Side-chain substitutions in a minibinder against a Paraburkholderia tautomerase

The target is a tautomerase from the bacterium Paraburkholderia. Its binding site consists of an N-terminal strand, a neighboring helix rich in leucine and valine, and a patch where two tryptophans lie near arginines of a C-terminal helix.

Target sequence: MPIVTIQVTREGTKPGSDSVTAEEKAQLIKGVSELLLDVLKKPLEATFVVIQEVEAENWGWGGLPTDVYRKLRGLK

Starting binder, 77 residues long: MDNEVSITVSGLKADKETLEEAVKELEKDFAKDDKSGNYAFVSPDDDNYSIKAISSGDASPEDIFKLLKLMVEVLPS

Structure prediction before any mutation:
Amino acid sequence: MPIVTIQVTREGTKPGSDSVTAEEKAQLIKGVSELLLDVLKKPLEATFVVIQEVEAENWGWGGLPTDVYRKLRGLK
Amino acid sequence: MDNEVSITVSGLKADKETLEEAVKELEKDFAKDDKSGNYAFVSPDDDNYSIKAISSGDASPEDIFKLLKLMVEVLPS
Repeated sequence: MPIVTIQVTREGTKPGSDSVTAEEKAQLIKGVSELLLDVLKKPLEATFVVIQEVEAENWGWGGLPTDVYRKLRGLK
Repeated sequence: MDNEVSITVSGLKADKETLEEAVKELEKDFAKDDKSGNYAFVSPDDDNYSIKAISSGDASPEDIFKLLKLMVEVLPS
């Protein structure tokens, strides 16, 4: 039974706001499930999709919070 | 807006070597984009293995789906 887990950092434009809307999440769930059916022949009823939004302060990279590390690396 | 994305595909019946070959294909695609913040790797997952990809950059739903499509296309059926 395949499980697809998507973790994405939350945008900081609004406190507690999702960076991906509920409609967009539904489209991702449908899209990835159909992709697994079409390419890997996994039945829809056997496919699980989990979307988790993570505050940027809870995502570490290079030993730092990700927003700090991206600035040090000069990444957008 | 700069976002971090982690995508894991688990529950596959593929051995470690097969998934490592899929990672090599993903790494070729990452090199085309000239992005230093993209990584893929195989990880233990219960009694099996999973394939993971991490992308640093714009993570719109379209970008997330594009990465998912690449991952699924390199996997064995």

All structures and binding outcomes here are computed rather than measured, and experiments could show otherwise.

In the starting design, the binder's first strand pairs with the target's strand: binder E4, S6, T8 and S10 form backbone hydrogen bonds with target T9, Q7, T5 and I3. The binder's second helix lays P61, I64, F65, L68, K69 and V72 against the target's leucine-rich helix. Each mutant is made from the best design so far and compared with it, and its substitutions are kept only if it comes out ahead.

The first mutant carries E4M, V5N and L68H, and its predicted binding is weaker. Methionine at binder position 4 reaches target W61 but gives up glutamate's salt bridge to target R70 and hydrogen bond to T66. The other substitutions set polar side chains against target V8 and V32, where hydrocarbon is probably a better match.

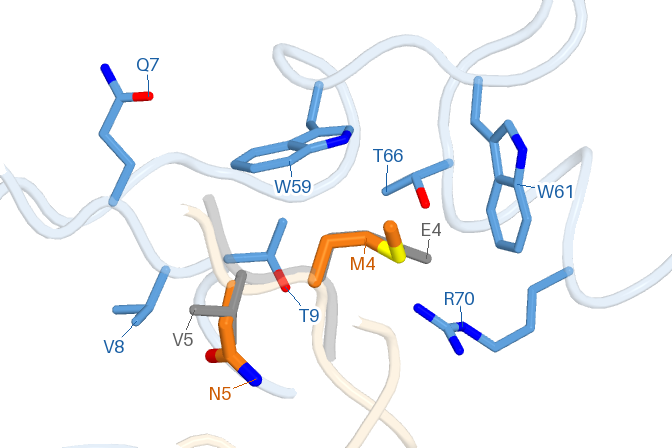
Binder E4M and V5N near target V8, T66 and R70, with old side chains in gray, new ones in orange and target residues in blue. In every panel, a dashed line is a polar contact in that particular model; the discussion ignores those that don't recur across predictions.

Combining E4I with G57W is predicted to weaken binding. Isoleucine preserves the strand pairing but cannot form a salt bridge with target R70, and binder D2 and S56 lose their bonds to that arginine too. The new tryptophan only grazes it, apparently offering little in return.

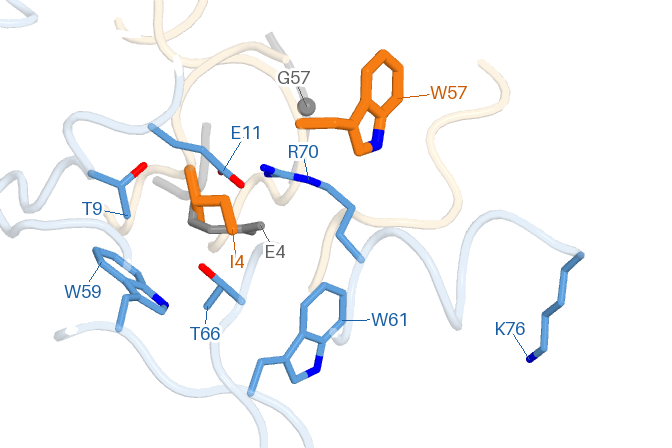
Binder E4I and G57W, with target T9, W59, T66 and R70.

With D58P and F65L, the binder comes out ahead in the prediction. Phenylalanine at binder position 65 rested on target G31 alone, whereas leucine also meets L28 and V32, suggesting that the smaller, branched side chain fits this helix more closely. Binder position 58 has no lasting target contact before or after, though proline may stiffen its loop. Either substitution could be responsible, and both are carried forward.

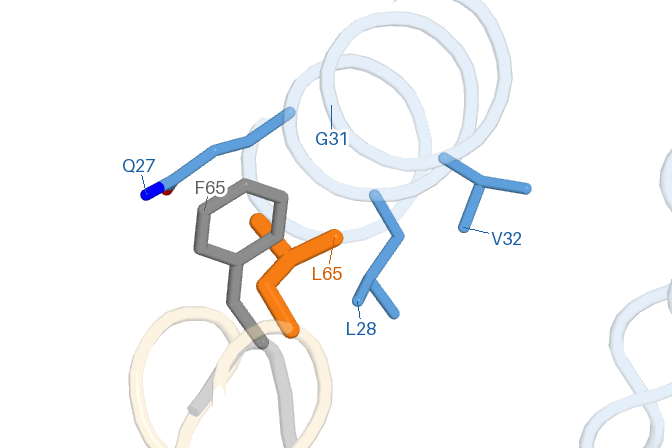
Binder F65L beside target Q27, L28, G31 and V32.

The next mutant adds V5Y, I7M and V72W, and predicted affinity is much lower. Tryptophan on the binder's helix gains target V32 and L36 but leaves V39. On the strand, tyrosine stays against target V8 and methionine meets target I6, which binder I64 no longer touches. Three enlarged side chains may be more than this part of the interface can hold.

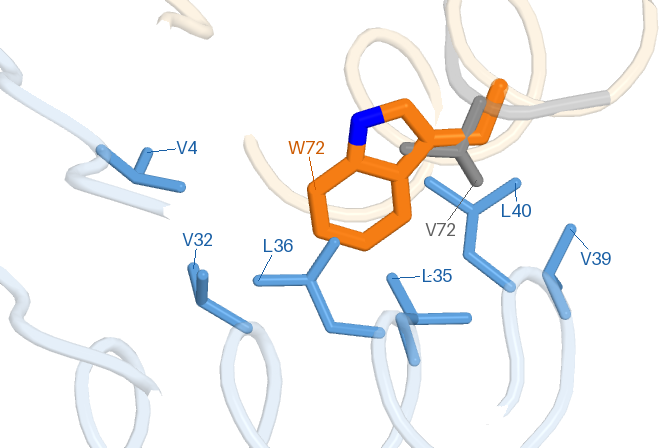
Binder V72W among target V32, L35, L36, V39 and L40.

For D2Q, E4N and G11I together, predicted binding is greatly reduced. Asparagine at binder position 4 forms hydrogen bonds with target T66 and R70, but a neutral amide may be a poor replacement for the salt bridge. The new glutamine bonds to target R70 through backbone, and the isoleucine makes only glancing contacts. Binder N3 and S10 also each lose a hydrogen bond to the target's strand.

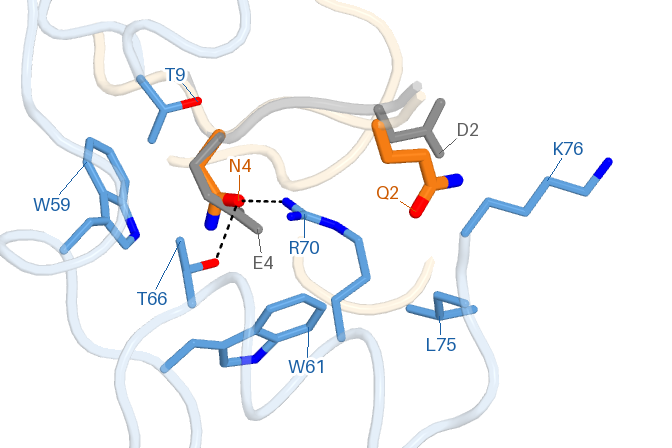
Binder E4N and D2Q, with target T66, R70 and K76.

A mutant bearing V5I, L68Y and P76L falls far behind in the prediction. Tyrosine adds contacts with target V4 and L36 and a hydrogen bond to the backbone of V32, and the new leucine reaches target V39. Isoleucine, however, loses valine's close contact with target V8. These mostly added contacts do not explain so large a drop.

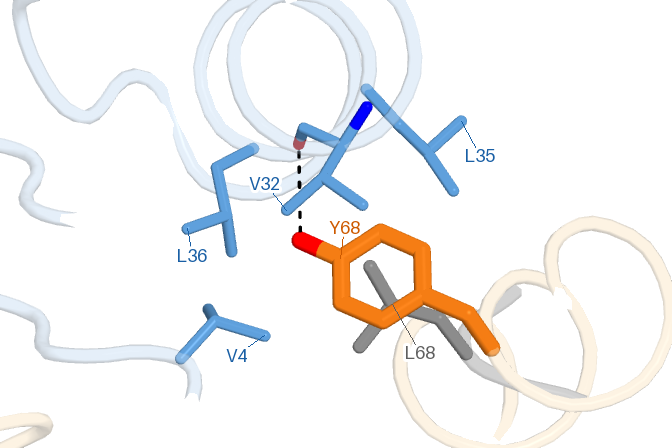
Binder L68Y among target V4, V32, L35 and L36.

Introducing S6K, S60T and K69R is predicted to strengthen binding. Lysine, like the serine before it, pairs with the backbone of target Q7 and lies on W59. Arginine keeps the contact with target L35, and threonine just brushes target R10. Elsewhere, binder G11 gains a backbone hydrogen bond with target M1, and binder L68 reaches target L36. The longer strand pairing may help, but no single substitution can be credited. All three join D58P and F65L in the best design so far.

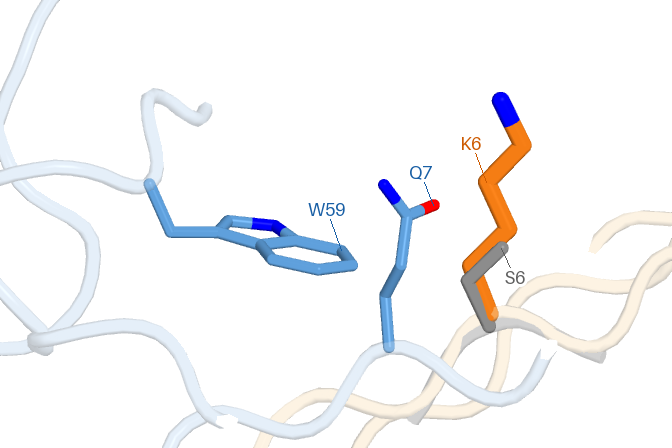
Binder S6K beside target Q7 and W59.

When N3F, K6V and S10Y are made along the first strand, predicted binding is much weaker. Phenylalanine trades a hydrogen bond with target T9 for contact with the loop from E11 to T13. Tyrosine covers target I3 and T5 but lacks serine's side-chain bond to the I3 backbone, while valine keeps lysine's contacts. Small polar residues may secure the ends of this strand better than aromatic rings do.

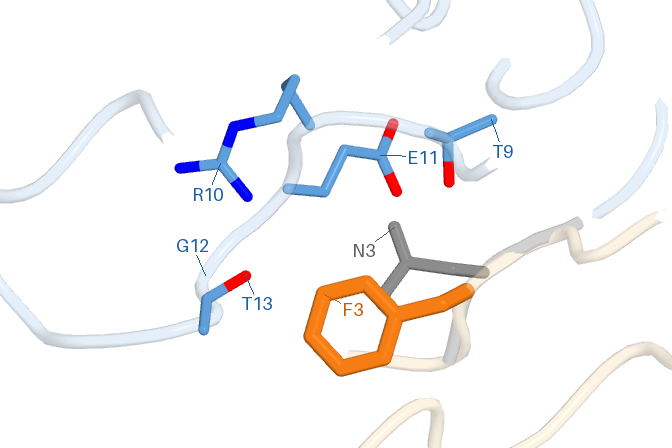
Binder N3F alongside target T9 through T13.

The substitutions L12W, P61H and R69Y sharply lower predicted affinity. Proline at the start of the binder's second helix touched target E24, Q27 and L28, and histidine retains only L28. Tyrosine stays on target L35. The tryptophan finds new contacts with target P2, L40 and K42, which apparently cannot make up for losses elsewhere.

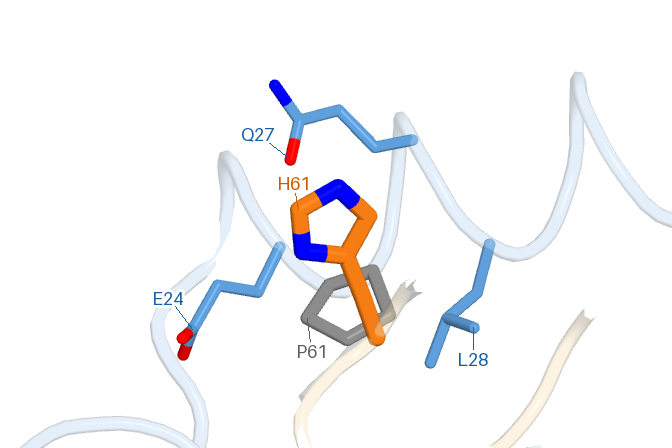
Binder P61H, with target E24, Q27 and L28.

With E4Q, S56W and E73D, predicted binding is reduced. Glutamine is close to glutamate in shape but uncharged, and it loses both the salt bridge to target R70 and the hydrogen bond to T66. Tryptophan lies against target R70 without serine's hydrogen bond, and aspartate remains at the margin of the interface. A likely cost is that the arginine loses two polar partners.

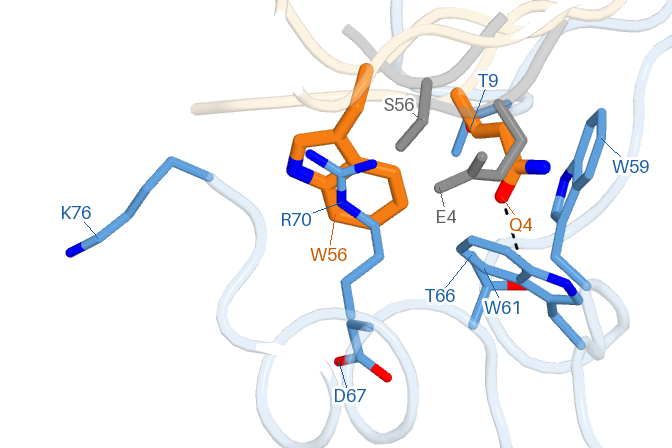
Binder E4Q and S56W near target W61, T66, D67 and R70.

The mutant with E4Y, L12V and A59Y comes out behind in the prediction. Tyrosine at binder position 4 bonds to the backbone of target D67, but again the salt bridge is gone. The other tyrosine touches target G12 in place of a backbone hydrogen bond to R10, and valine has no lasting target contact. Every replacement of binder E4 so far removes its charge, a plausible common cost, although none is tested alone.

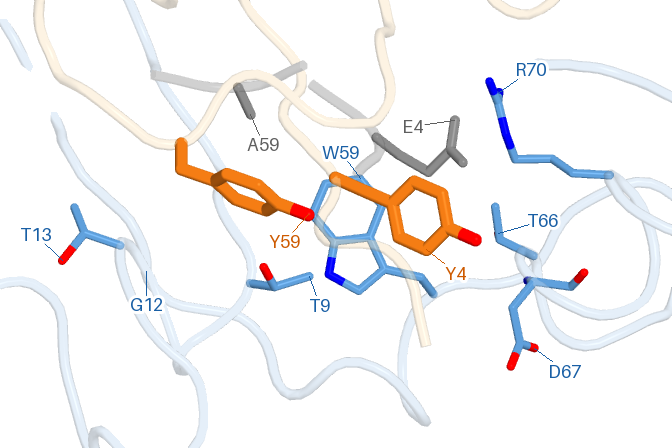
Binder E4Y and A59Y, with target G12, W59, D67 and R70.

Three loop substitutions, D2Y, S36G and P76Y, give weaker predicted binding. The first removes a salt bridge to target R70, and the second a hydrogen bond to target R73. The tyrosines pick up contacts, including target L75 for the first and V39 and K41 for the second, but these seem to be worth less than the polar bonds to the arginines.

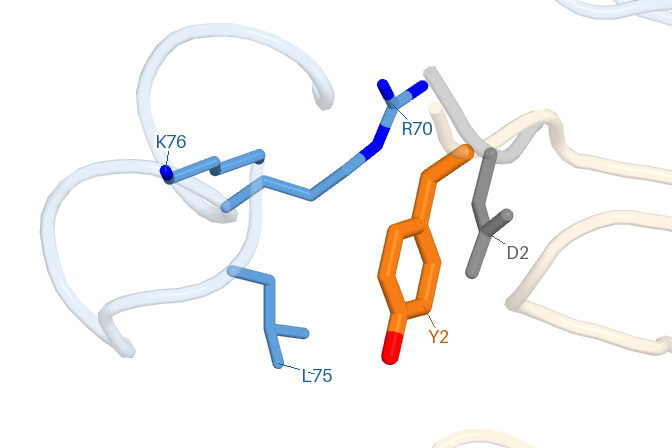
Binder D2Y beside target R70, L75 and K76.

For V5K, P61A and L68W, predicted affinity is far lower. The binder cannot be placed reliably on the target, so its new contacts are unknown. The original residues met target V8 and the leucine-rich helix, and a charge or a bulky ring could plausibly disrupt that nonpolar packing.

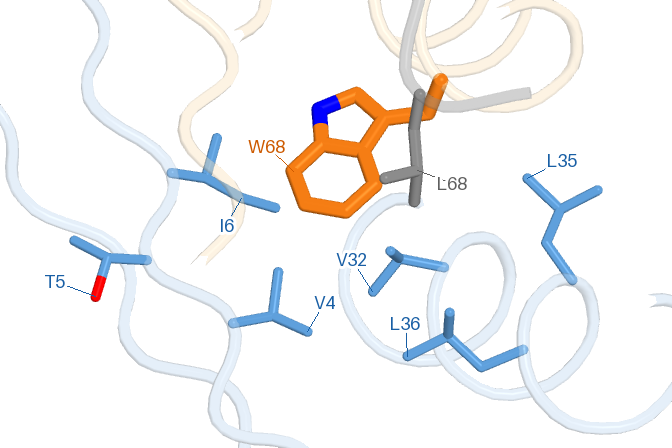
Binder L68W, with target V4, V32, L35 and L36.

Pairing S56N with L68A is predicted to weaken binding. Leucine lay against target V32, L35 and L36, whereas alanine scarcely reaches the first two and probably leaves a gap. Asparagine stays on target W61, but a backbone hydrogen bond now replaces serine's side-chain bond to target R70.

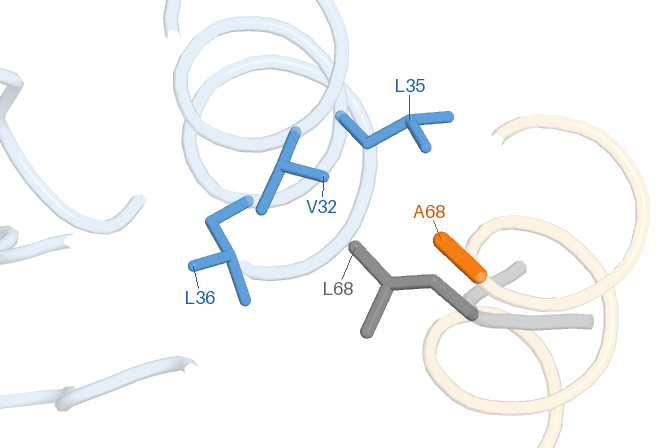
Binder L68A facing target V32, L35 and L36.

A mutant carrying T8L and V72Q comes out far behind in the prediction. The modelled complex is too uncertain for contacts to be read. Threonine belonged to the paired strand, a conformation its branched side chain favors, and valine touched target V39 and L40. A less stable strand or a polar amide on a nonpolar surface could each contribute.

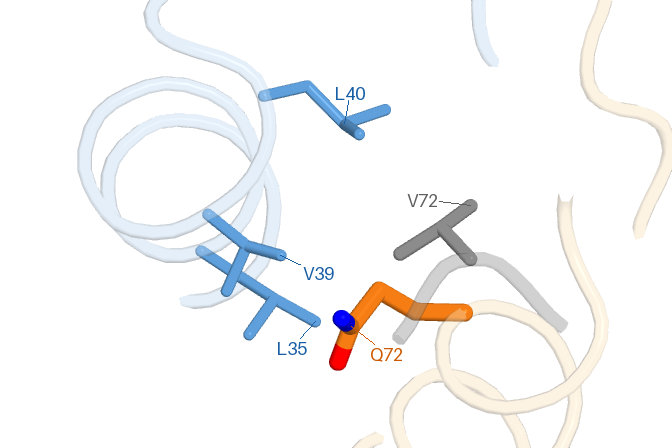
Binder V72Q, with target L35, V39 and L40.

With G37F and P61R, predicted binding is much weaker. Arginine keeps target Q27 and L28 but loses E24, despite their opposite charges, and phenylalanine finds no stable partner on the target. The backbone bond between binder G11 and target M1 also disappears. Together with the histidine and alanine mutants, this suggests that proline's compact, rigid ring suits the start of the binder's helix.

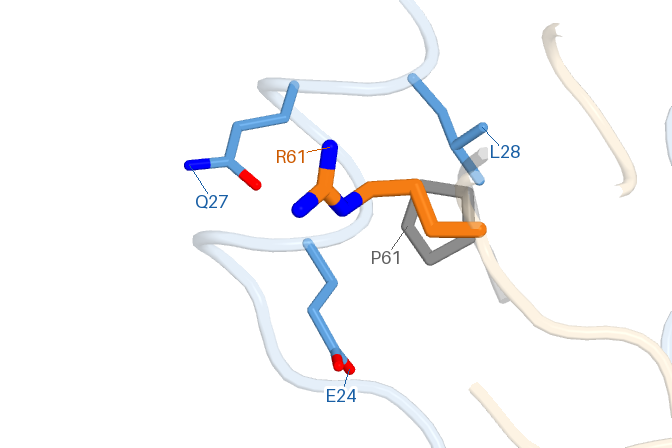
Binder P61R beside target E24, Q27 and L28.

The combination of D2E and L75S reduces predicted binding. Glutamate keeps aspartate's salt bridge to target R70 and its contact with K76, while serine loses only a faint touch on target L40. The contacts offer no clear explanation.

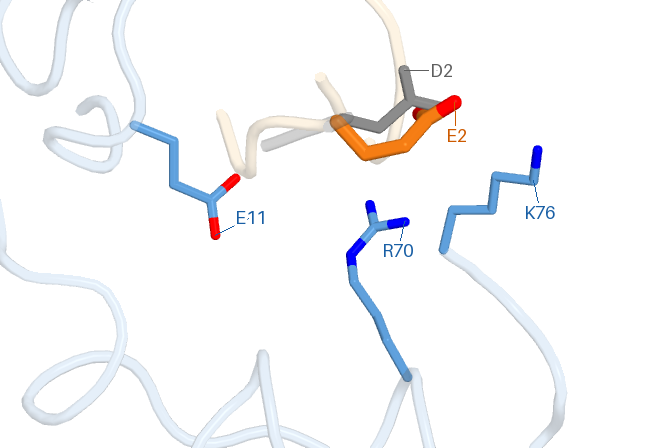
Binder D2E near target E11, R70 and K76.

The best design overall carries S6K, D58P, S60T, F65L and K69R. Its predicted binding is much stronger than that of the starting design, and its interface is modelled with confidence.

Final sequence: MDNEVKITVSGLKADKETLEEAVKELEKDFAKDDKSGNYAFVSPDDDNYSIKAISSGPATPEDILKLLRLMVEVLPS

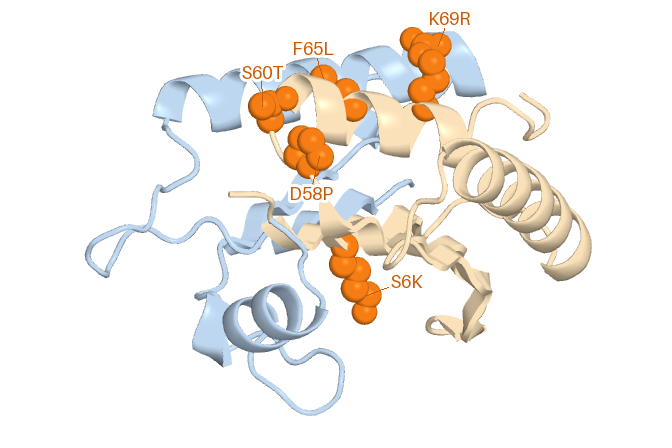
The final complex, with the target in pale blue, the binder in pale orange and side chains that differ from the start as orange spheres.

Against this target, the predictions favor a binder strand whose positions 4, 6, 8, 10 and 11 pair with the target backbone from T9 to M1. Small polar side chains at binder N3 and S10 add hydrogen bonds near its ends, and valine at position 5 meets target V8. Around target R70 and R73, they favor acids and hydroxyl groups: binder E4 and D2 for salt bridges, and S56 and S36 for hydrogen bonds.

On the binder's helix, the favored pattern is proline at 61 followed by aliphatic side chains of moderate size, I64, L65, L68 and V72, covering the target helix from E24 to L40. Because the substitutions come in groups, each preference is an inference. Taken together, the predictions argue against removing the charge at binder position 4, replacing the proline at 61, shrinking 68 to alanine, placing polar or bulky residues at 5, 68 or 72, and giving up hydrogen bonds for extra aromatic contact.